On one helix of the target sits a phenylalanine that three aromatic side chains of the starting binder touch at once. Around it the surface turns polar, with acids and arginines on the neighboring helices and strands, so a binder has to satisfy both grease and charge. The target is a bacterial toxin of the RelE/ParE family, the toxic half of a toxin-antitoxin pair. The binder is an antibody Fv, a heavy and a light variable domain. No laboratory measurement supports what follows: the structures and the binding outcomes were all computed, and whether any of these designs really binds is unknown.

Target sequence: MSFRLEIRDRASDEFIESYLWYEQQRNGLGEEFHDEVEEHFAFLRERPEGFAKWRGPYKKINLKRFPYIIVFRVVKDAVVVFSVFHTRRDPKRWGRRR

Starting antibody, heavy then light chain: VH: QVQLVQSGAEVKKPGSSVKVSCKASGYAGFVKYINWVRQAPGQGLEWIGQINTKSGNTNYNAKFQGRVTITVDKSTTTAYMELSSLRSEDTAVYFCAGINYFTTSYALRYWGQGTTVTVSS VL: DIQMTQSPSSLSASVGDRVTITCKASQDINDIVAWYQQKPGKAPKFLIYYIDPDDWGVPDRFSGSGSGTDFTLTISSLQPEDFATYFCQQALTVPLTFGQGTKLEIK

A model of the two together, with the target as the first chain:
């Protein structure tokens, strides 16, 4: 049974920014990024356990081809995605409001 | 950033049709469903229907079945809602609202500014 | 169709008050509920889905709770900008259905 998936506004904005940046680098590269994120979301929906803790209650999964982590929690029967975070950004910035 | 921008206000006579547009700009490819919701003056929110922007499949509220057509033009990233056989009770603000591609729920995260449709003789 | 019944229909409160708005679904919606804030002359604004303590642009004073058929939106310390009408929505399935709304007025 697949978990439901919900993406928070921060994660959505981060994904959109990265998608557009990759499209500007090469036509179609943003779509490759989208496909890899979608693949990892589908995997999380099937098997959300077994991924490394990152901070407090949050877990992470690394993308393969792109230097990003997906930060998530399992809440009841949903995978809640809080961030699509570039690994070269300062990790201390993650979790700040506003 | 996804923005939904709707066409301008319309004044229509009873029995006519109205077609409202909803253009998704910025990162439009991230919107999986476009929904249409209306609000009569002083009233609550009433769902009209939705379209899957990839497949073109629609779902309509039974109240509007037969009078509403929702379409999408993928090349311009614009959705349309056409309501026919207009009556005075169709006077309302019509909103488009979007659901992002990854979410499995039907929570309406993106909203257009609304289009006022007035039906009067 | 899943009916959403919202109460109260209107509510008056002072700045700093804790307020609660309730929404009841006619059947189990597996906690798939969304809340919207609408100010006069504006489109509804998505506020909260389920429980969302870290959502971008949503003040921490807003929280959702409940389960099964009974759901609550809480504003822990009411601010002047919170004067608005609030709607719940079941987000489980089409047709999408909304509560009738709660008009929150600041005394």
């Amino acid at each position: 049974m697949s978990f439901r998936l919900e993406i928070r506004d921060r994660a959505s904005d981060e994904f959109i920014e990265s998608y557009l940046w990759y499209e500007q680098q090469r036509n179609g590269l943003g779509e490759e990024f989208h496909d890899e994120v979608e693949e990892h979301f589908a995997f999380l929906r099937e098997r959300p356990e077994g991924f490394a803790k990152w901070r407090g209650p949050y877990k992470k999964i690394n993308l393969k081809r792109f230097p990003y982590i997906i930060v998530f929690r399992v809440v009841k029967d949903a995978v809640v995605v809080f961030s699509v975070f570039h690994t070269r950004r300062d990790p201390k910035r993650w979790g700040r409001r506003r | 950033q996804v923005q939904l921008v709707q066409s301008g206000a319309e004044v229509k006579k009873p029995g006519s049709s109205v077609k409202v547009s909803c253009k998704a700009s910025g990162y439009a490819g991230f919107v999986k469903y476009i929904n249409w919701v209306r609000q009569a003056p002083g009233q609550g929110l009433e769902w009209i229907g939705q379209i899957n922007t990839k497949s073109g499949n629609t779902n309509y509220n039974a109240k509007f079945q037969g009078r509403v057509t929702i379409t999408v033009d993928k090349s311009t990233t614009t959705a349309y809602m056409e309501l026919s056989s207009l009556r005075s009770e169709d006077t309302a603000v019509y909103f488009c609202a979007g659901i992002n591609y990854f979410t499995t729920s039907y929570a309406l995260r993106y909203w257009g500014q609304g289009t006022t449709v007035t039906v009067s003789s | 169709d899943i009916q959403m019944t919202q109460s109260p229909s209107s509510l008056s409160a002072s700045v700093g008050d804790r307020v609660t708005i309730t929404c009841k679904a006619s059947q189990d919606i597996n906690d798939i509920v969304a809340w919207y804030q609408q100010k006069p002359g504006k489109a509804p604004k998505f506020l909260i889905y389920y429980i969302d303590p870290d959502d971008w642009g949503v003040p921490d004073r807003f929280s959702g709770s409940g389960s099964g058929t009974d759901f609550t939106l809480t504003i822990s310390s009411l601010q002047p900008e919170d004067f608005a009408t609030y709607f719940c929505q079941q987000a489980l399935t089409v047709p999408l259905t909304f509560g009738q709304g709660t008009k929150l007025e600041i005394k």

Residues are numbered sequentially along each chain, with H: and L: marking the binder's chains. In the starting model, H:Y27 and H:F30 in CDR-H1 and H:F102 in CDR-H3 covered target F15. H:F102 also reached target I7, H34, E38 and F41. Further along CDR-H3, H:T104 hydrogen-bonded to the target strand at L5, H:S105 hydrogen-bonded to target E6, and H:R109 paired with target E6 and D9. The light chain worked the edge of the site, largely through charge: L:D31 with target K76, L:D52 with target R8, and L:D60 with target R97.

Trial 1 made the edit H:N100Y, near the tip of CDR-H3. The edited design was less likely to bind, by the model, and the starting design remained the current lead. The asparagine had made only slight contact with target I7, while the tyrosine lay against target S12 and I16. Around it, H:F30 gained target Y19, but H:Y27 lost F15 and H:Y101 lost H34. The bulky ring may have cost its neighbors more than it brought.

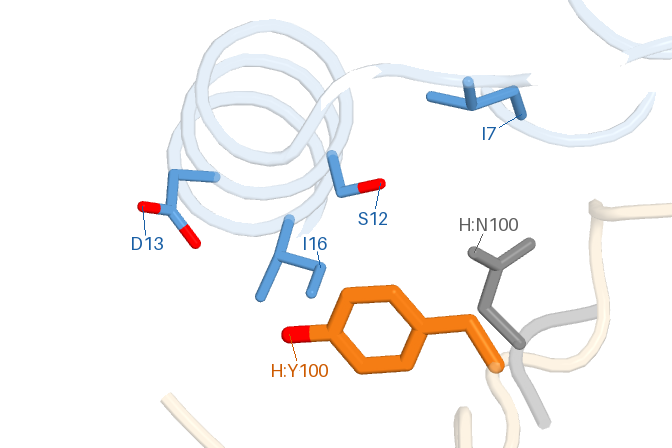
Close-up of H:N100Y, old side chain in gray and new one in orange, with target I7, S12, D13 and I16 in blue. Each close-up shows one of several predicted models, with close polar atoms joined by dashes; only those that persist from model to model count as bonds in the text.

Trial 2 made the edit L:N30S in CDR-L1. It was predicted to bind about as tightly as the current lead, and was not carried forward. The asparagine had hydrogen-bonded to target D77; the shorter serine only grazed D77 and R4. That bond was probably worth little, since losing it made no clear difference.

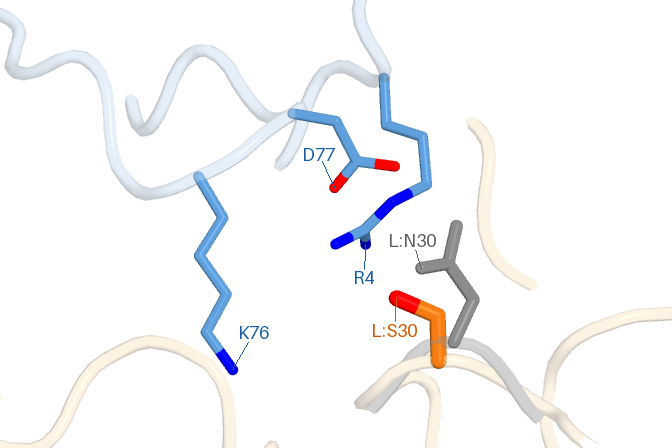
Close-up of L:N30S with target R4, K76 and D77.

Trial 3 combined two CDR-H3 edits, H:Y101L and H:T104D. The pair was predicted to bind more tightly and became the current lead, so both edits were carried forward. At 101, the tyrosine's contact with target H34 shrank to a light touch from leucine. At 104, aspartate kept the hydrogen bonds to target L5, added contact with R4, and formed a salt bridge with target R45. The backbone of H:F102 also gained a hydrogen bond to R45, while H:Y27 lost F15. The new charge pairing is a likely reason for the gain, but the edits were never separated, so neither can be given the credit.

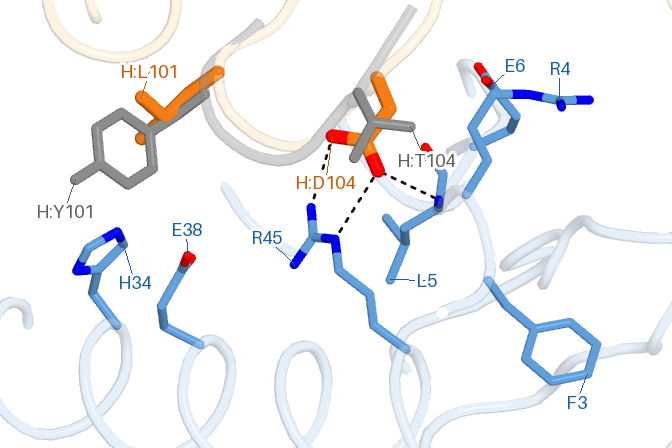
Close-up of H:T104D and H:Y101L with target F3, R4, L5, E6, H34, E38 and R45.

Trial 4 paired H:S105P with H:R109H, both in CDR-H3. The result was far less likely to bind, by the model, and the current lead stood. H:S105 had held target E6 through both its side chain and its backbone, and proline kept neither bond, only brushing R4 and L5. At 109, histidine replaced arginine's salt bridge to target D9 with a hydrogen bond. New contacts from H:T103, L:Y49 and L:D60 did not make up the difference. Proline has no hydroxyl with which to replace serine's, which may be part of the cost, though the trial cannot divide the blame.

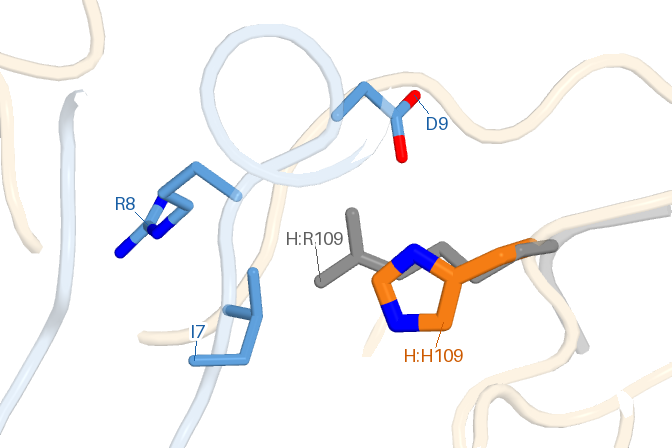
Close-up of H:R109H with target I7, R8 and D9.

Trial 5 joined H:N100Y to L:I32W, a CDR-L1 edit. The pair was predicted to bind more weakly than the current lead, and neither edit was kept. In this lead, H:N100 lay against target I7 and hydrogen-bonded to S12. Tyrosine touched I7, S12 and I16 but lost that bond. On the light chain, tryptophan kept isoleucine's contact with target R4 and spread to E6 and A78. The extra surface evidently did not pay, but this trial alone could not say which edit was responsible.

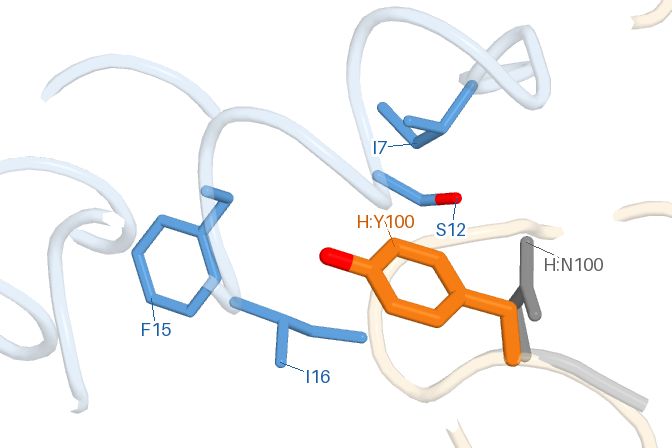
Close-up of H:N100Y with target I7, S12, F15 and I16.

Trial 6 made the edit H:N100Y alone in the current lead. By the model it was less likely to bind, and it was dropped. Tyrosine rested on target I7 and S12, again without asparagine's hydrogen bond to S12. This edit was therefore enough by itself to weaken the predicted binding, and the lost polar contact is a plausible reason.

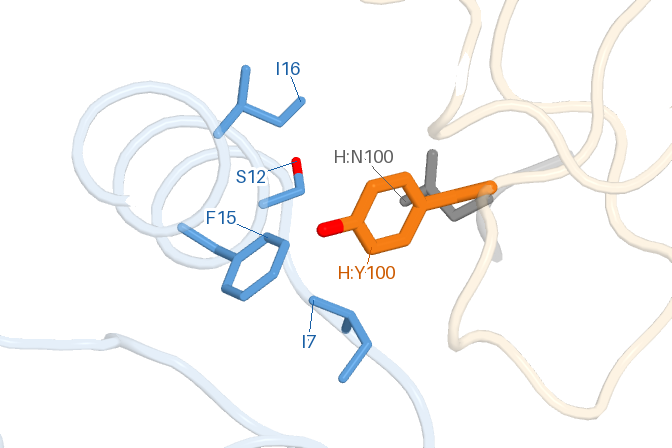
Close-up of H:N100Y, made alone, with target I7, S12, F15 and I16.

Trial 7 made the edit L:I32W alone. The prediction barely moved, and the current lead was retained. Tryptophan touched target R4, just as isoleucine had, and H:F102 gained contact with V37. The larger aromatic group appeared to find little extra to do at this edge of the site.

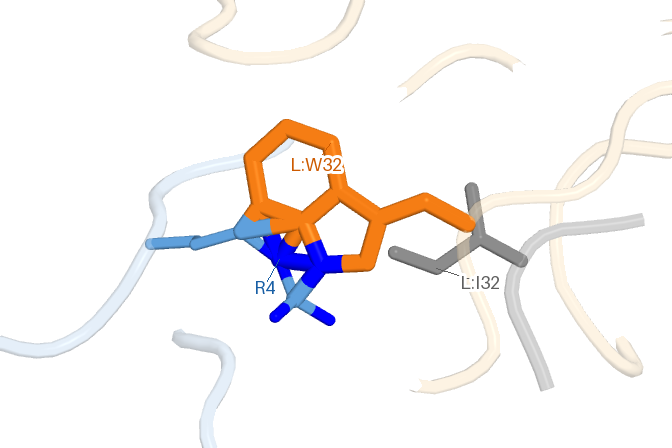
Close-up of L:I32W with target R4.

Trial 8 lengthened two light-chain acids, L:D31E in CDR-L1 and L:D54E in CDR-L2. The design was as likely to bind as the current lead, by the model, and the lead did not change. L:D31 had a salt bridge with target K76, which the glutamate did not hold. L:D54 had only skimmed target R73 and F82, and its replacement skimmed R8 and Y58 instead. The K76 pairing may matter little, although an opposing effect from the second edit cannot be excluded.

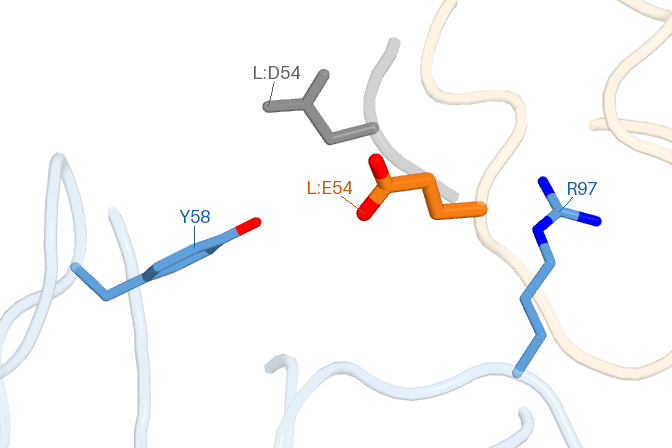
Close-up of L:D54E, with the old binder laid onto the new pose, beside target Y58 and R97.

Trial 9 paired H:D104E with L:D54Q. This design was predicted to bind far more weakly, and the current lead stayed in place. Glutamate at 104 kept the hydrogen bonds to target L5 and the salt bridge with R45, but lost its packing against L5. The backbone bond from H:F102 to R45 also disappeared. On the light chain, glutamine gained a hydrogen bond to target R97. Glutamate's extra length may suit this spot poorly, but the contacts do not account for so large a drop, and the edits were not tested apart.

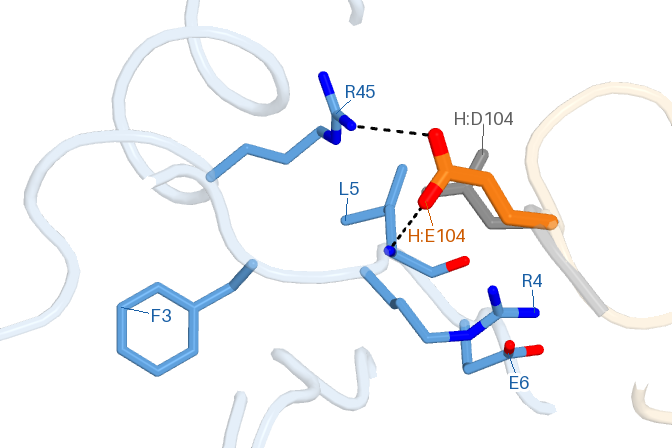
Close-up of H:D104E with target F3, R4, L5, E6 and R45.

Trial 10 returned to L:N30S, now in the current lead. Predicted binding was again about the same, and the edit was not adopted. Serine gave up the hydrogen bond to target D77, while L:Y49 gained one to R4 and L:Y50 gained one to the backbone of V75. As before, the D77 bond seemed dispensable.

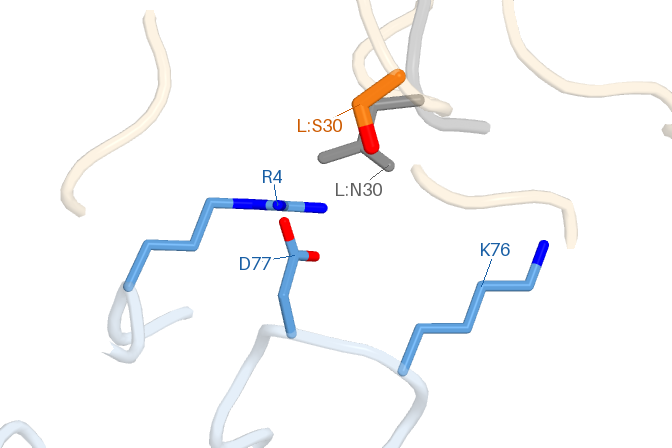
Close-up of L:N30S in the later lead with target R4, K76 and D77.

Trial 11 put two hydrophobic side chains into CDR-H3 with H:T103V and H:S105F. The model made this design far less likely to bind, and the current lead held. Both original residues had hydrogen-bonded to target E6. Valine leaned on I7 instead, phenylalanine covered L5 and E6, and H:F102 lost its contact with I7. Neither new side chain can hydrogen-bond to an acid, which probably hurt, though the share due to each is unknown.

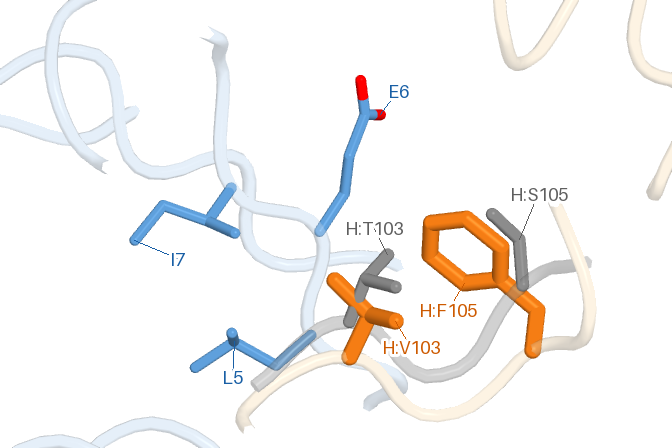
Close-up of H:S105F and H:T103V with target L5, E6 and I7.

Trial 12 made the single edit H:T103E. It was predicted to bind more weakly, and threonine stayed. In place of threonine's hydrogen bond to target E6, glutamate set a second negative charge beside that acid. It did gain a hydrogen bond to the backbone of I7, and L:Y49 gained one to R4. Repulsion between the two acids is the likeliest reason for the loss.

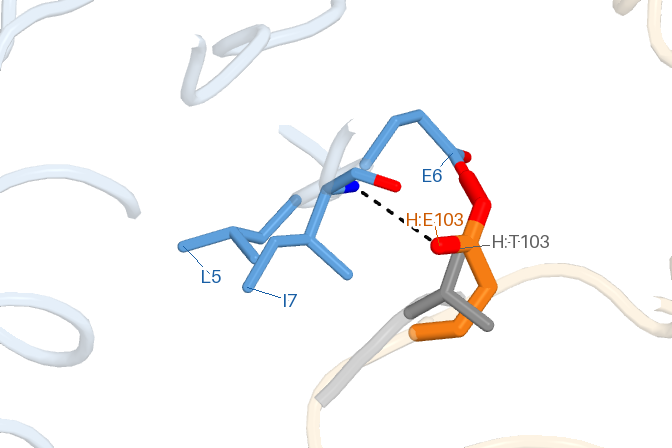
Close-up of H:T103E with target L5, E6 and I7.

Trial 13 made the edit H:R109Q. By the model, the design was neither more nor less likely to bind, and arginine was retained. The salt bridge to target D9 gave way to a hydrogen bond and close contact with the same residue. H:T103 also gained contact with E6 and a hydrogen bond to the backbone of I7. A polar, uncharged side chain apparently served about as well here.

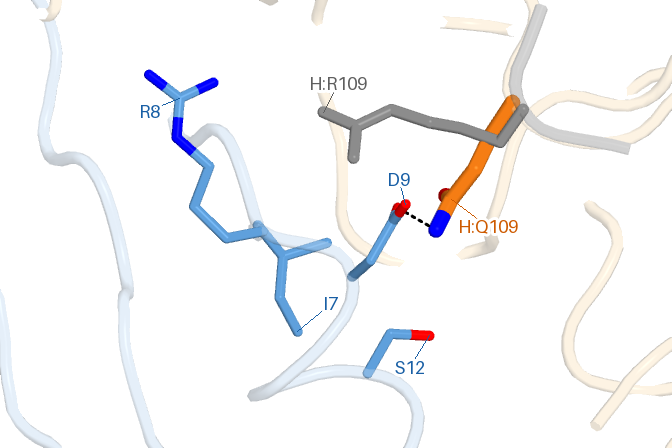
Close-up of H:R109Q with target I7, R8, D9 and S12.

Trial 14 made the edit L:I51L in CDR-L2. Predicted binding was essentially unchanged, and the current lead remained. Neither side chain made lasting contact with the target, although L:D60 gained a salt bridge with R97. Swapping one greasy residue for another of equal size, away from the contact surface, would be expected to matter little.

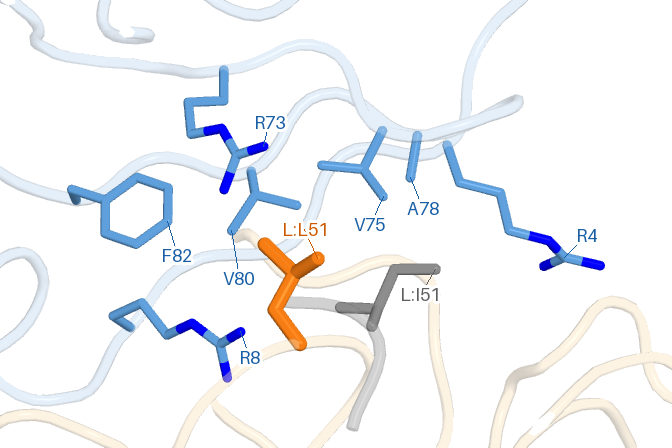
Close-up of L:I51L with target R4, R8, R73, V75, A78, V80 and F82.

Trial 15 made the edit H:N100K. It was predicted to bind more tightly and became the current lead, carrying lysine forward alongside H:L101 and H:D104. Asparagine's hydrogen bond to target S12 was lost, but lysine kept the contact with I7, hydrogen-bonded to that residue's backbone, and formed a salt bridge with target D9. Placing a positive charge near this acid is the probable source of the gain.

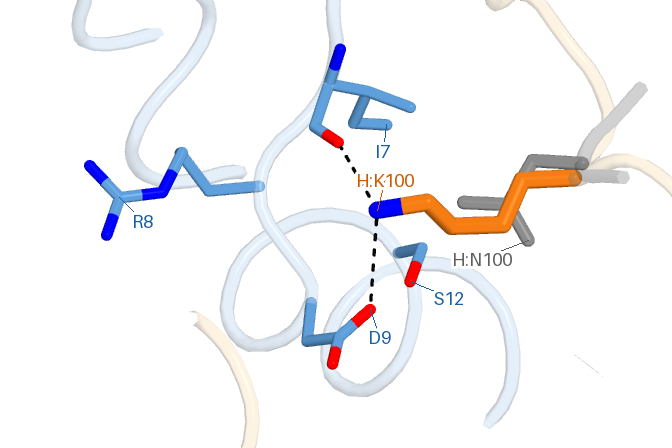
Close-up of H:N100K with target I7, R8, D9 and S12.

Trial 16 made the edit H:F102I. The design was far less likely to bind, by the model, and phenylalanine stayed. Isoleucine touched target I7, F15 and F41 but lost H34, V37 and E38, along with the backbone hydrogen bond to R45. H:K100 also lost its contact with I7. A smaller side chain without an aromatic ring probably cannot cover as much of this surface.

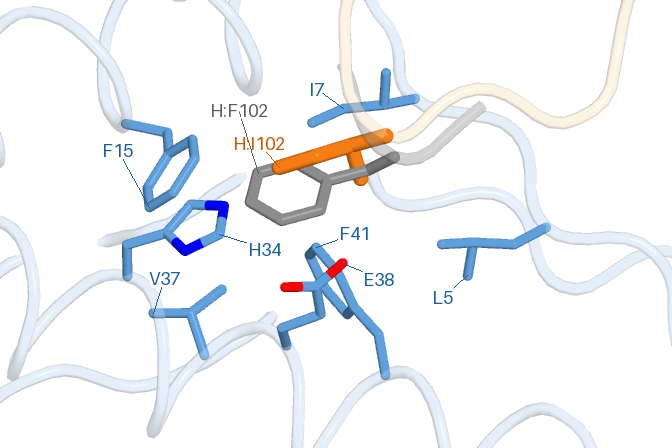
Close-up of H:F102I with target L5, I7, F15, H34, V37, E38 and F41.

The overall best design was therefore the one from trial 15, which differs from the start by H:N100K, H:Y101L and H:T104D. It was predicted to be far more likely to bind than the starting design, and the model was confident of its interface.

Best design, heavy then light chain: VH: QVQLVQSGAEVKKPGSSVKVSCKASGYAGFVKYINWVRQAPGQGLEWIGQINTKSGNTNYNAKFQGRVTITVDKSTTTAYMELSSLRSEDTAVYFCAGIKLFTDSYALRYWGQGTTVTVSS VL: DIQMTQSPSSLSASVGDRVTITCKASQDINDIVAWYQQKPGKAPKFLIYYIDPDDWGVPDRFSGSGSGTDFTLTISSLQPEDFATYFCQQALTVPLTFGQGTKLEIK

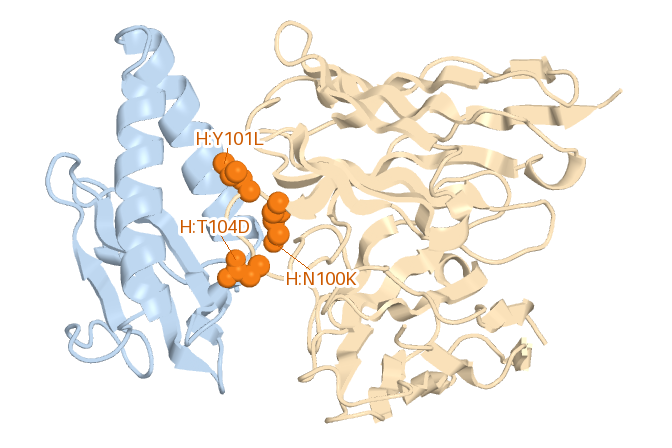
The whole final complex, target in pale blue and binder in pale orange, with the side chains that differ from the start as orange spheres.

For this target, the predictions favor a binder that leads with CDR-H3. Position H:102 wants a large aromatic side chain over target F15, H34, V37, E38 and F41; isoleucine was a poor substitute. Position H:100 wants a positive charge that can meet target D9, and tyrosine there did worse in both leads where it was tried. At H:104, aspartate bonded to L5 and paired with R45 looks favorable, but it arrived together with H:Y101L, and the case against glutamate rests on a paired edit.

Next to target E6, small polar residues look best. At H:103, threonine was preferred to glutamate, which is a warning against placing another acid there. Serine at H:105 is worth keeping, since both designs that replaced it fared far worse, though each also carried a second edit. At H:109, arginine and glutamine were about equal; histidine was tried only beside H:S105P, so its own effect is unknown.

The light-chain edge looked more forgiving. L:N30S, L:I32W and L:I51L changed little, as did L:D31E and L:D54E together, so extra bulk or length there is a poor bet for improvement. The aromatic pair in CDR-H1, H:Y27 and H:F30, still covers the helix around I16 in the best model, but it was never edited, so its importance remains an inference from contacts alone.